# Side-chain changes in a nanobody modelled against Q9LMT1

The target was the protein with UniProt accession Q9LMT1.

Target sequence: MLEKESDLTAMEKPNNKHAADSFSSEDLVSPVKKAKKSEEVSGGGEAVAAVGNREAEEDKPSFVSEEKKEFLVEADVAEDKGARHTMEDVWVVLPDASLDFPGTLRCAHFAIYDGHGGRLAAEFAKKHLHLNVLSAGLPRELLDVKVAKKAILEGFRKTDELLLQKSVSGGWQDGATAVCVWILDQKVFVANIGDAKAVLARSSTTNELGNHTEAGNPLKAIVLTREHKAIYPQERSRIQKSGGVISSNGRLQGRLEVSRAFGDRHFKKFGVSATPDIHAFELTERENFMILGCDGLWEVFGPSDAVGFVQKLLKEGLHVSTVSRRLVKEAVKERRCKDNCTAIVIVFKRV

Starting nanobody, numbered sequentially along the chain: QVQLVESGGGLVQAGGSLRLSCAASGSIFSSYAMGWYRQAPGKQRELVAAIYSKGSTRYGDFVKGRFTISRGNAKNTVYLQMNSLSVEDTAVYYCAAETTVEDSEIGFYYTEYYWGQGTQVTVSS

A model of the two together, with the target as the first chain:
Amino acid sequence: MLEKESDLTAMEKPNNKHAADSFSSEDLVSPVKKAKKSEEVSGGGEAVAAVGNREAEEDKPSFVSEEKKEFLVEADVAEDKGARHTMEDVWVVLPDASLDFPGTLRCAHFAIYDGHGGRLAAEFAKKHLHLNVLSAGLPRELLDVKVAKKAILEGFRKTDELLLQKSVSGGWQDGATAVCVWILDQKVFVANIGDAKAVLARSSTTNELGNHTEAGNPLKAIVLTREHKAIYPQERSRIQKSGGVISSNGRLQGRLEVSRAFGDRHFKKFGVSATPDIHAFELTERENFMILGCDGLWEVFGPSDAVGFVQKLLKEGLHVSTVSRRLVKEAVKERRCKDNCTAIVIVFKRV
Amino acid sequence: QVQLVESGGGLVQAGGSLRLSCAASGSIFSSYAMGWYRQAPGKQRELVAAIYSKGSTRYGDFVKGRFTISRGNAKNTVYLQMNSLSVEDTAVYYCAAETTVEDSEIGFYYTEYYWGQGTQVTVSS
């Protein structure tokens, strides 16, 4: 039900100019740590005016362009309220997330918001975060990793600012954690606040001359997010400096276990932050799929277990919609997850 | 390098009880799950019980309420209390843990299951 057309009316100041552009070569490199190579660029002095000439005769070998092959992103979500009477998880699946910000870069967006104290904060984040990230200058023409991260960071800040204003006027006490993905062209950005988790399934190198046993090798599960709990050192330090007390049960003021979330307005003065961790990596043939899940999924699946479950189903030829549904069904029906359970499976297929 | 050390196996009469324990040693960055699997001769390894980092537990269907997994004070130790044992419970029982491993090549931590050497449980009729 969406009668809460939040009337924040998008009163933001649009006007930012687009990001600068950096002309860089696109290389397939290992994930996350290689982002720093992407910004070197050297102007090729090639005359652009390849006029004519003889270009035609050079076309054949250019089938080497397979190194630039596109890949498809297929994703779907499943959810179940588990043993709870209410559903406070909210999700976004936008394989084309351009909205009113067209451009040549592919833009996809996926998110899970795990609400607590109600779903109002999660619904607000679903309605506003991606738009705020776009408005803050998420690149649409020329990829620039620093500009993208800055836009994501500003989007989180703006979304929480507006949510807190709405929470005061509406009497909301709700909060929500988030795990978010943006895919710009071939680069994936993962941002999180709280304890929802993103896990990447990545193949081992096949290098050794391709001596791997055939397709039986298990994929590695890489956890792309860090949980934000009040008891963890960086989070605890911020909370204590703000006057918050972490009780013996590990909760801020005896009540809130997470240290980062949207909303939770009464806890913001004690150091609860909506500032995300943001990581990025390049897609290569090694990245097979991602699983985003709220904490309900991860209560009954370890990361490697979830990756193995999904990999088996994908190898049987099942579509991602069936895979996501079976993953949540396993968590809730067979493994007896008690909390709300939501999972998004995002599959990367080379074309 | 992580090592898992099981103890508590042995021979027991049908209807009896055993308590298995497992301690992880070595570097563990974090544990997402710990638990027990078993393998009888000629059969595939199957889940007996798992306990996840937040305390949720899961049991194989054959357990039927007879076994209980629990975690010790240090979160790198788990126990399996096995009651009402029958001959069909005869197997090698393996401790397992899913934890992070640093991978300097990618600059992140991946996860792996680590396995113990196993402890024999034999139930005589």

All structures and binding outcomes were computed, and none rests on a measurement.

## CDR2 and the CDR3 loop

Variant 1 combined K54N, R58W and F108M. In the starting nanobody, the initial reference, Lys54 formed salt bridges with target Asp195 and Asp295, Arg58 lay against target Arg335, and Phe108 against target Ile222, Leu224 and His279. As a result of these changes, much predicted affinity was lost. No reliable pose emerged, possibly because both charge pairing and aromatic packing had been removed.

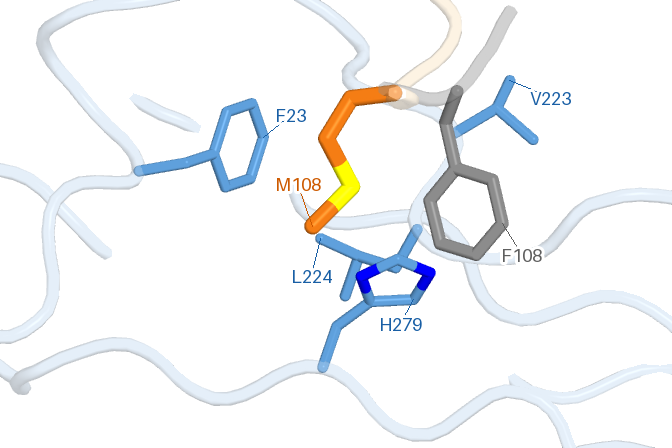
F108M is shown with the old side chain gray, the new one orange, and target Val223, Leu224 and His279 blue. Throughout, dashed lines are the polar contacts of just the one model drawn; the discussion ignores those that don't recur across predictions.

Variant 2 carried T99V, T100E, V101T and I106M in CDR3, where only Ile106 had a steady partner, target Ile222. Predicted binding moved sharply upward, and this variant became the reference. In a shifted pose, Glu100 formed a salt bridge with target Arg226, and Met106 rested against target Arg202 and Phe281. Either could have contributed.

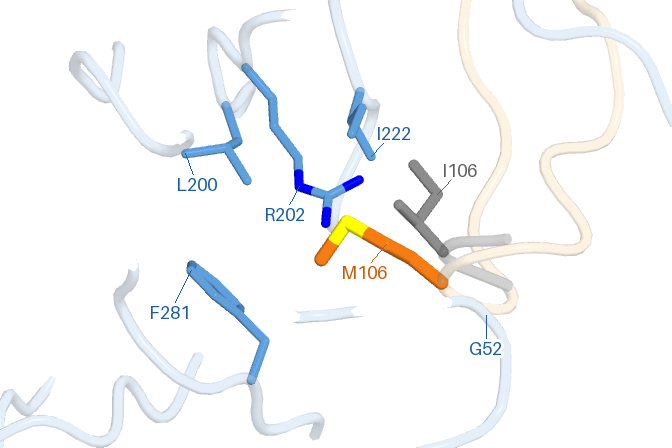
I106M is shown with target Arg202, Ile222 and Phe281.

Variant 3 paired Y32Q with T111K. Both original residues touched target Pro303, and Thr111 also hydrogen-bonded to target Ala221 and Ser304. With these changes, computed binding was far down against the reference. The binder could not be placed reliably. A long, charged lysine may fit poorly where threonine's short hydroxyl-bearing side chain had sat.

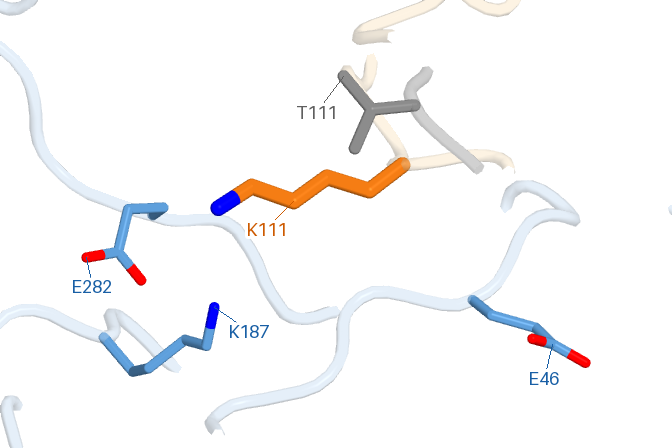
T111K is shown with target Glu46, Lys187 and Glu282.

Variant 4 introduced S104E, M106Y and Y109H. Ser104 had no steady partner, Met106 touched target Arg202 and Phe281, and Tyr109 shared a backbone hydrogen bond with target Val223. Relative to the reference, the changes made a poorer predicted binder. Glu104 and Tyr106 found no lasting contacts, and His109 only grazed target Ile222 and Val223. The shifted pose also cost the binder its Glu100 salt bridge and Thr111 side-chain hydrogen bonds, plausibly explaining the decline.

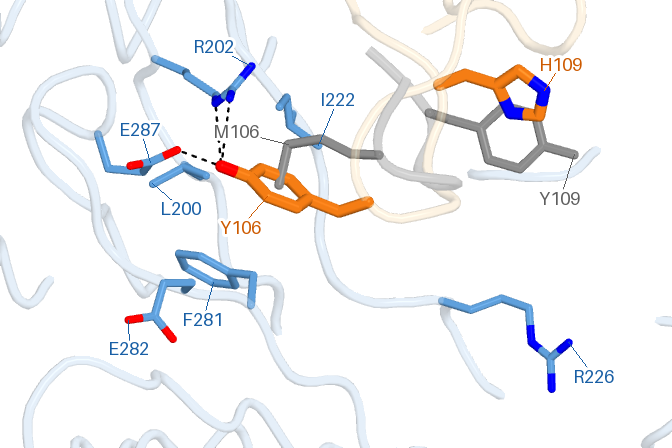
M106Y and Y109H are shown with target Arg202, Ile222, Arg226 and Phe281.

Variant 5 comprised S104F, E105L and E112Y. Ser104 was unengaged, Glu105 formed salt bridges with target Arg202 and Arg286, and Glu112 brushed target Ser304. In this variant, modelled recognition was poorer. The binder adopted another pose, with Leu105 against target His18 and Ala19 and Tyr112 hydrogen-bonded to target Asn15. Removing an acid from between two arginines was one likely cost.

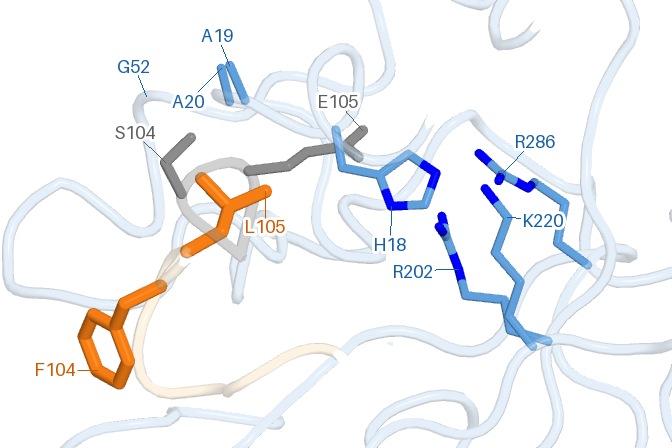
E105L and S104F are shown with target His18, Ala19, Arg202 and Arg286.

## Binder positions 53 and 106 and the surrounding loops

Variant 6 combined S53R, S104E and M106T. Neither serine had a steady contact, whereas Met106 lay against target Arg202 and Phe281. The changes made the predicted interaction stronger, and all three were carried forward. Arg53 touched target Met11 and paired with target Glu227, although near the target's like-charged Lys197. Thr106 skimmed target Arg202 and Ile222, and Glu104 remained free. The new salt bridge was a possible cause, but was not isolated here.

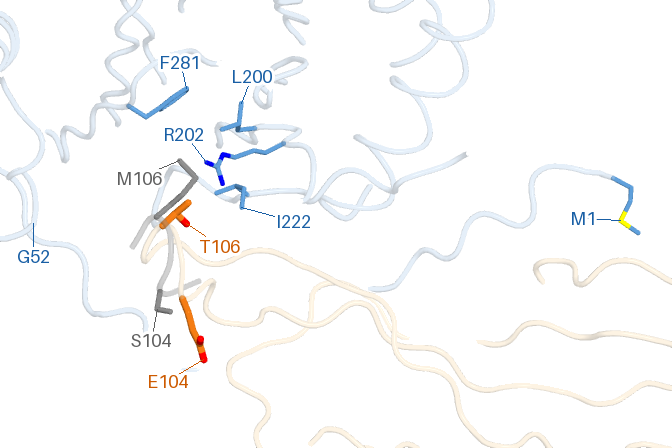
M106T and S104E are shown with target Arg202, Ile222 and Phe281.

Variant 7 joined R53S, which removed the partner of target Glu227, to G107N at a position without steady contacts. Predicted affinity was neither appreciably gained nor lost, and the reference was kept. Ser53 was unengaged and Asn107 barely reached target His18, suggesting that the Arg53 salt bridge was dispensable.

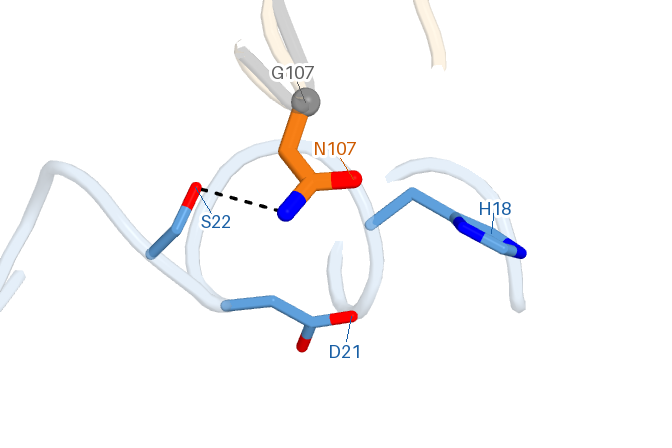
G107N is shown with target His18, Asp21 and Ser22.

Variant 8 carried only F29E, in CDR1, where Phe29 had touched target Lys13. Computed binding moved in neither direction, and the change was not retained. In a different pose, Glu29 met target Lys17 and made backbone hydrogen bonds with target His18 and Ala19. Exchanging contacts along this N-terminal stretch apparently mattered little.

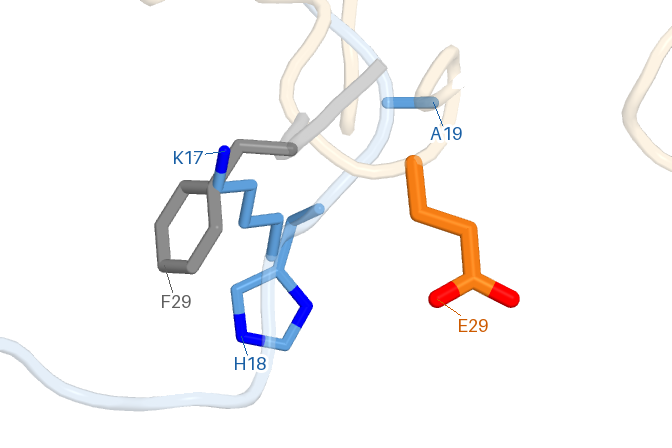
F29E is shown with target Lys17, His18 and Ala19.

Variant 9 paired R53S with T106R. Arg53 had bridged to target Glu227, and Thr106 had lightly touched target Arg202 and Ile222. Predicted binding was far down against the reference. The pose changed, leaving Ser53 free and Arg106 close to target Arg202. Since R53S had been tolerated in variant 7, repulsion between the arginines was the likelier cause.

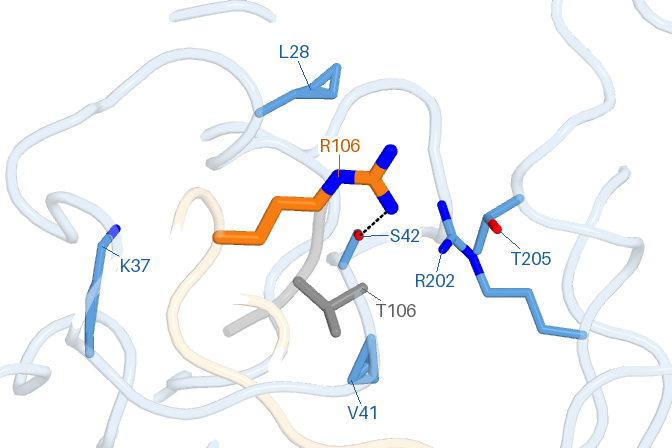
T106R is shown with target Lys37, Arg202 and Thr205.

Variant 10 introduced I28D and E98H. Ile28 had no steady partner, while Glu98 lay against target Gly302 and hydrogen-bonded to the backbone and side chain of target Ser304. The changes made a far poorer predicted binder, with no dependable pose. Histidine probably could not replace a carboxylate at the start of this target helix, although an effect of I28D was not excluded.

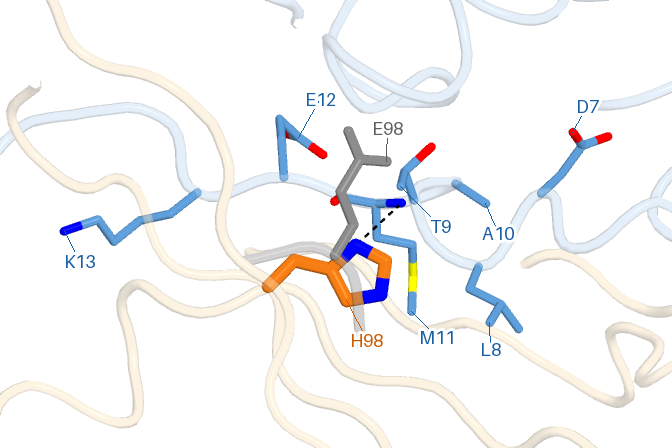
E98H is shown with target Asp7 through Lys13.

Variant 11 combined R53S and T106Q, again replacing the partner of target Glu227 and the threonine beside target Arg202 and Ile222. Modelled recognition was poorer. In a different pose, Ser53 was unengaged and Gln106 only brushed target Met1 and Leu2. Glutamine is neutral, so repulsion could not account for this loss, and the contacts offered no clear alternative.

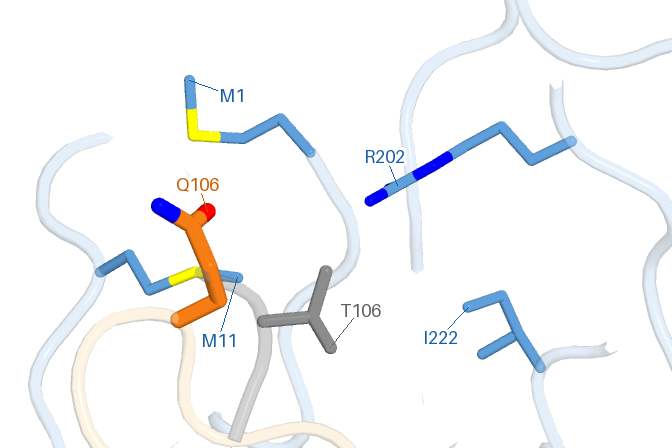
T106Q is shown with target Met1, Arg202 and Ile222.

Variant 12 carried A50V and Y109W. Ala50 made no steady contact, whereas Tyr109 lay against target Arg226 and bonded to the backbone of target Val223. The predicted interaction became stronger, and this variant became the reference. Trp109 kept both contacts and added target Pro14, Val50 had no partner, and binder Arg53 lost its salt bridge. The larger ring may have packed better, though an indirect effect of Val50 remained possible.

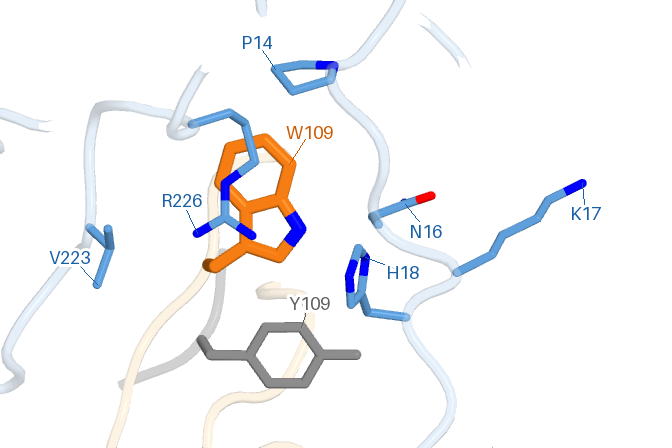
Y109W is shown with target Pro14, Val223 and Arg226.

Variant 13 made the reversions V50A and R53S. Val50 was unengaged, and Arg53 merely lay near target Lys197. Predicted affinity was essentially unchanged, and the reference stood. Neither restored residue held a contact, while Trp109 gained packing against target Val223. This pointed to tryptophan as the source of the preceding gain.

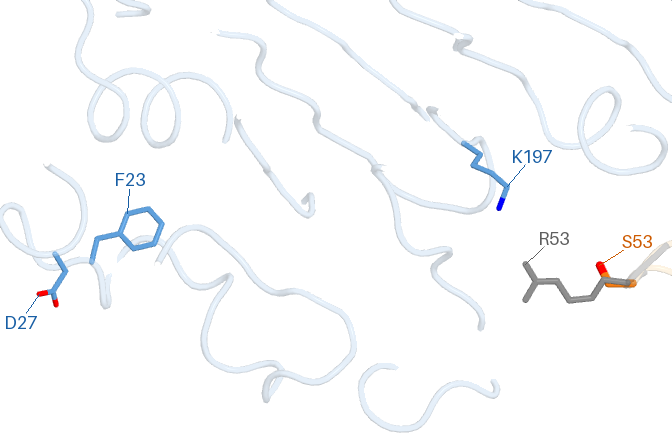
R53S is shown with target Phe23, Asp27 and Lys197.

## CDR1, the framework and the interface rim

Variant 14 combined F29E with the framework change F62S. Neither phenylalanine steadily touched the target in the reference. Predicted binding moved slightly upward, and both changes were carried forward. The new residues also lacked partners, so the contacts did not explain the small gain.

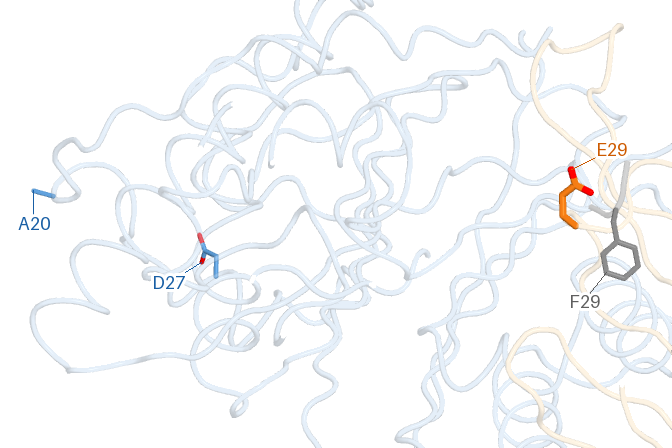
F29E is shown with target Ala20 and Asp27.

Variant 15 carried T106F alone, at a threonine that now touched target Leu2. Computed binding was about flat against the reference, which was kept. Phe106 nestled among target Glu58, Leu200, Arg202, Ile222 and Phe281, and the pose shifted. The site apparently accommodated an aromatic ring without rewarding the extra packing.

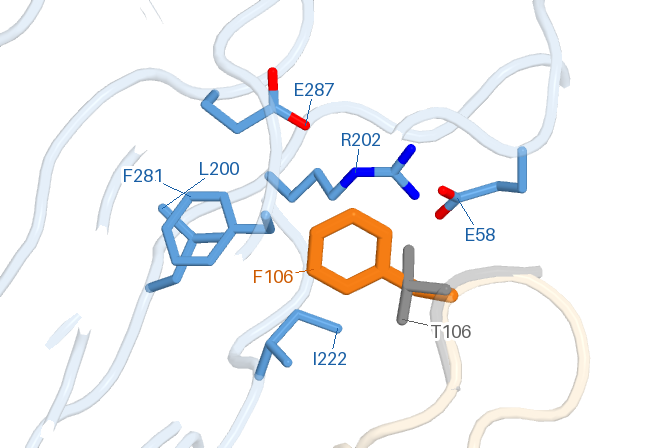
T106F is shown with target Leu200, Arg202, Ile222 and Phe281.

Variant 16 comprised V50A, R53S and the framework change G60A. Val50 and Gly60 were unengaged, and Arg53 lay near target Lys197. The changes made a roughly equivalent predicted binder and were not retained. None of the new residues held a contact, which may explain the tolerance, and a new salt bridge from binder Arg58 to target Glu330 brought no evident benefit.

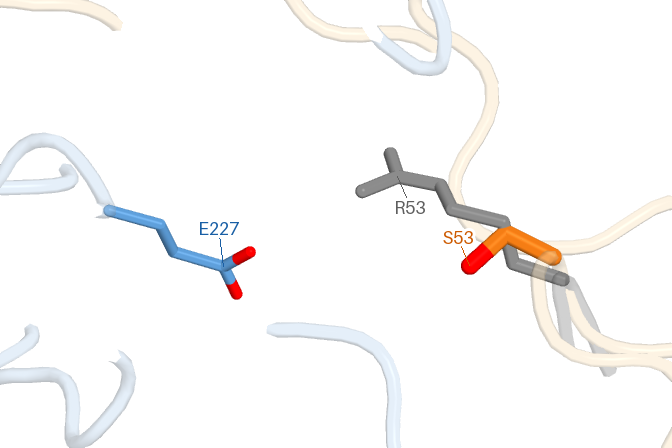
R53S is shown with target Glu227.

Variant 17 carried Y32Q alone. Tyr32 had hydrogen-bonded to target Lys197 and lain against target Lys197, Gly302 and Pro303. Modelled recognition was poorer. Gln32 preserved the hydrogen bond and the Pro303 contact but lost the other packing, suggesting that the ring's surface mattered.

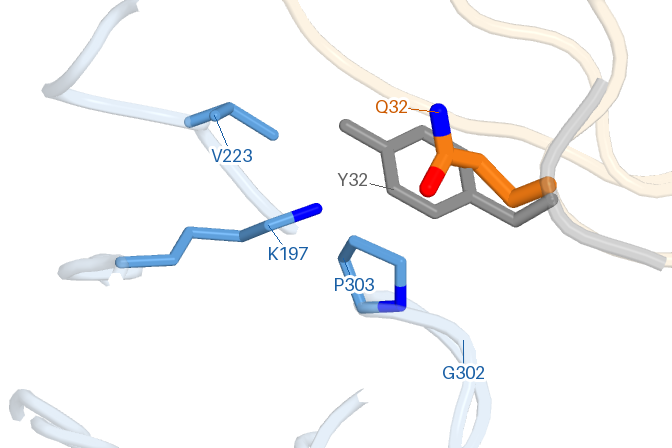
Y32Q is shown with target Lys197, Gly302 and Pro303.

## The interface as a whole

Variant 14 was the best design, with a confidently modelled interface and far better predicted binding than the start. It carried F29E, A50V, S53R, F62S, T99V, T100E, V101T, S104E, I106T and Y109W.

Final sequence: QVQLVESGGGLVQAGGSLRLSCAASGSIESSYAMGWYRQAPGKQRELVAVIYRKGSTRYGDSVKGRFTISRGNAKNTVYLQMNSLSVEDTAVYYCAAEVETEDEETGFWYTEYYWGQGTQVTVSS

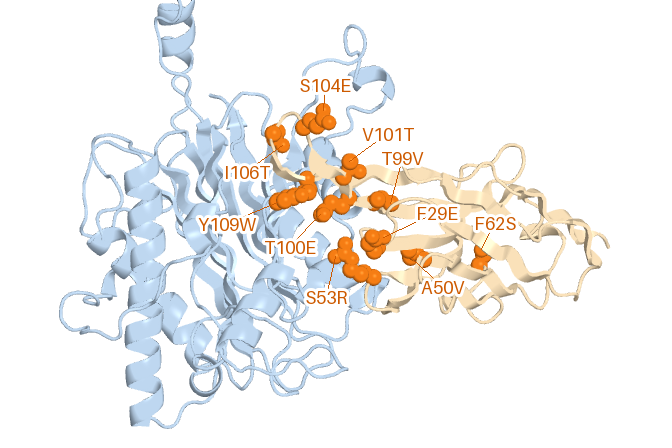
The final complex is shown with the target pale blue, the binder pale orange, and side chains differing from the start as orange spheres.

The predictions favored a binder that gripped target Gly302 to Ser304 with an aromatic residue at position 32, a carboxylate at 98 and a small hydroxyl side chain at 111. They also favored aromatics at 108 and 109, preferably tryptophan at 109, along target Ile222 to Arg226. Complementary charges completed the interface, with acids at 100 and 105 facing target Arg226, Arg202 and Arg286, and Lys54 facing target Asp295. Of these positions, only 32 was changed alone, so the other preferences were inferred from combined changes.

Binder positions 29, 50 and 53 were permissive. Position 106 accepted threonine or phenylalanine, whereas variants with tyrosine, glutamine or especially arginine there fared worse. The predictions argued against placing positive charge beside target Arg202, removing acids that pair with the target's arginines, or disturbing the hydrogen bonds to target Ser304.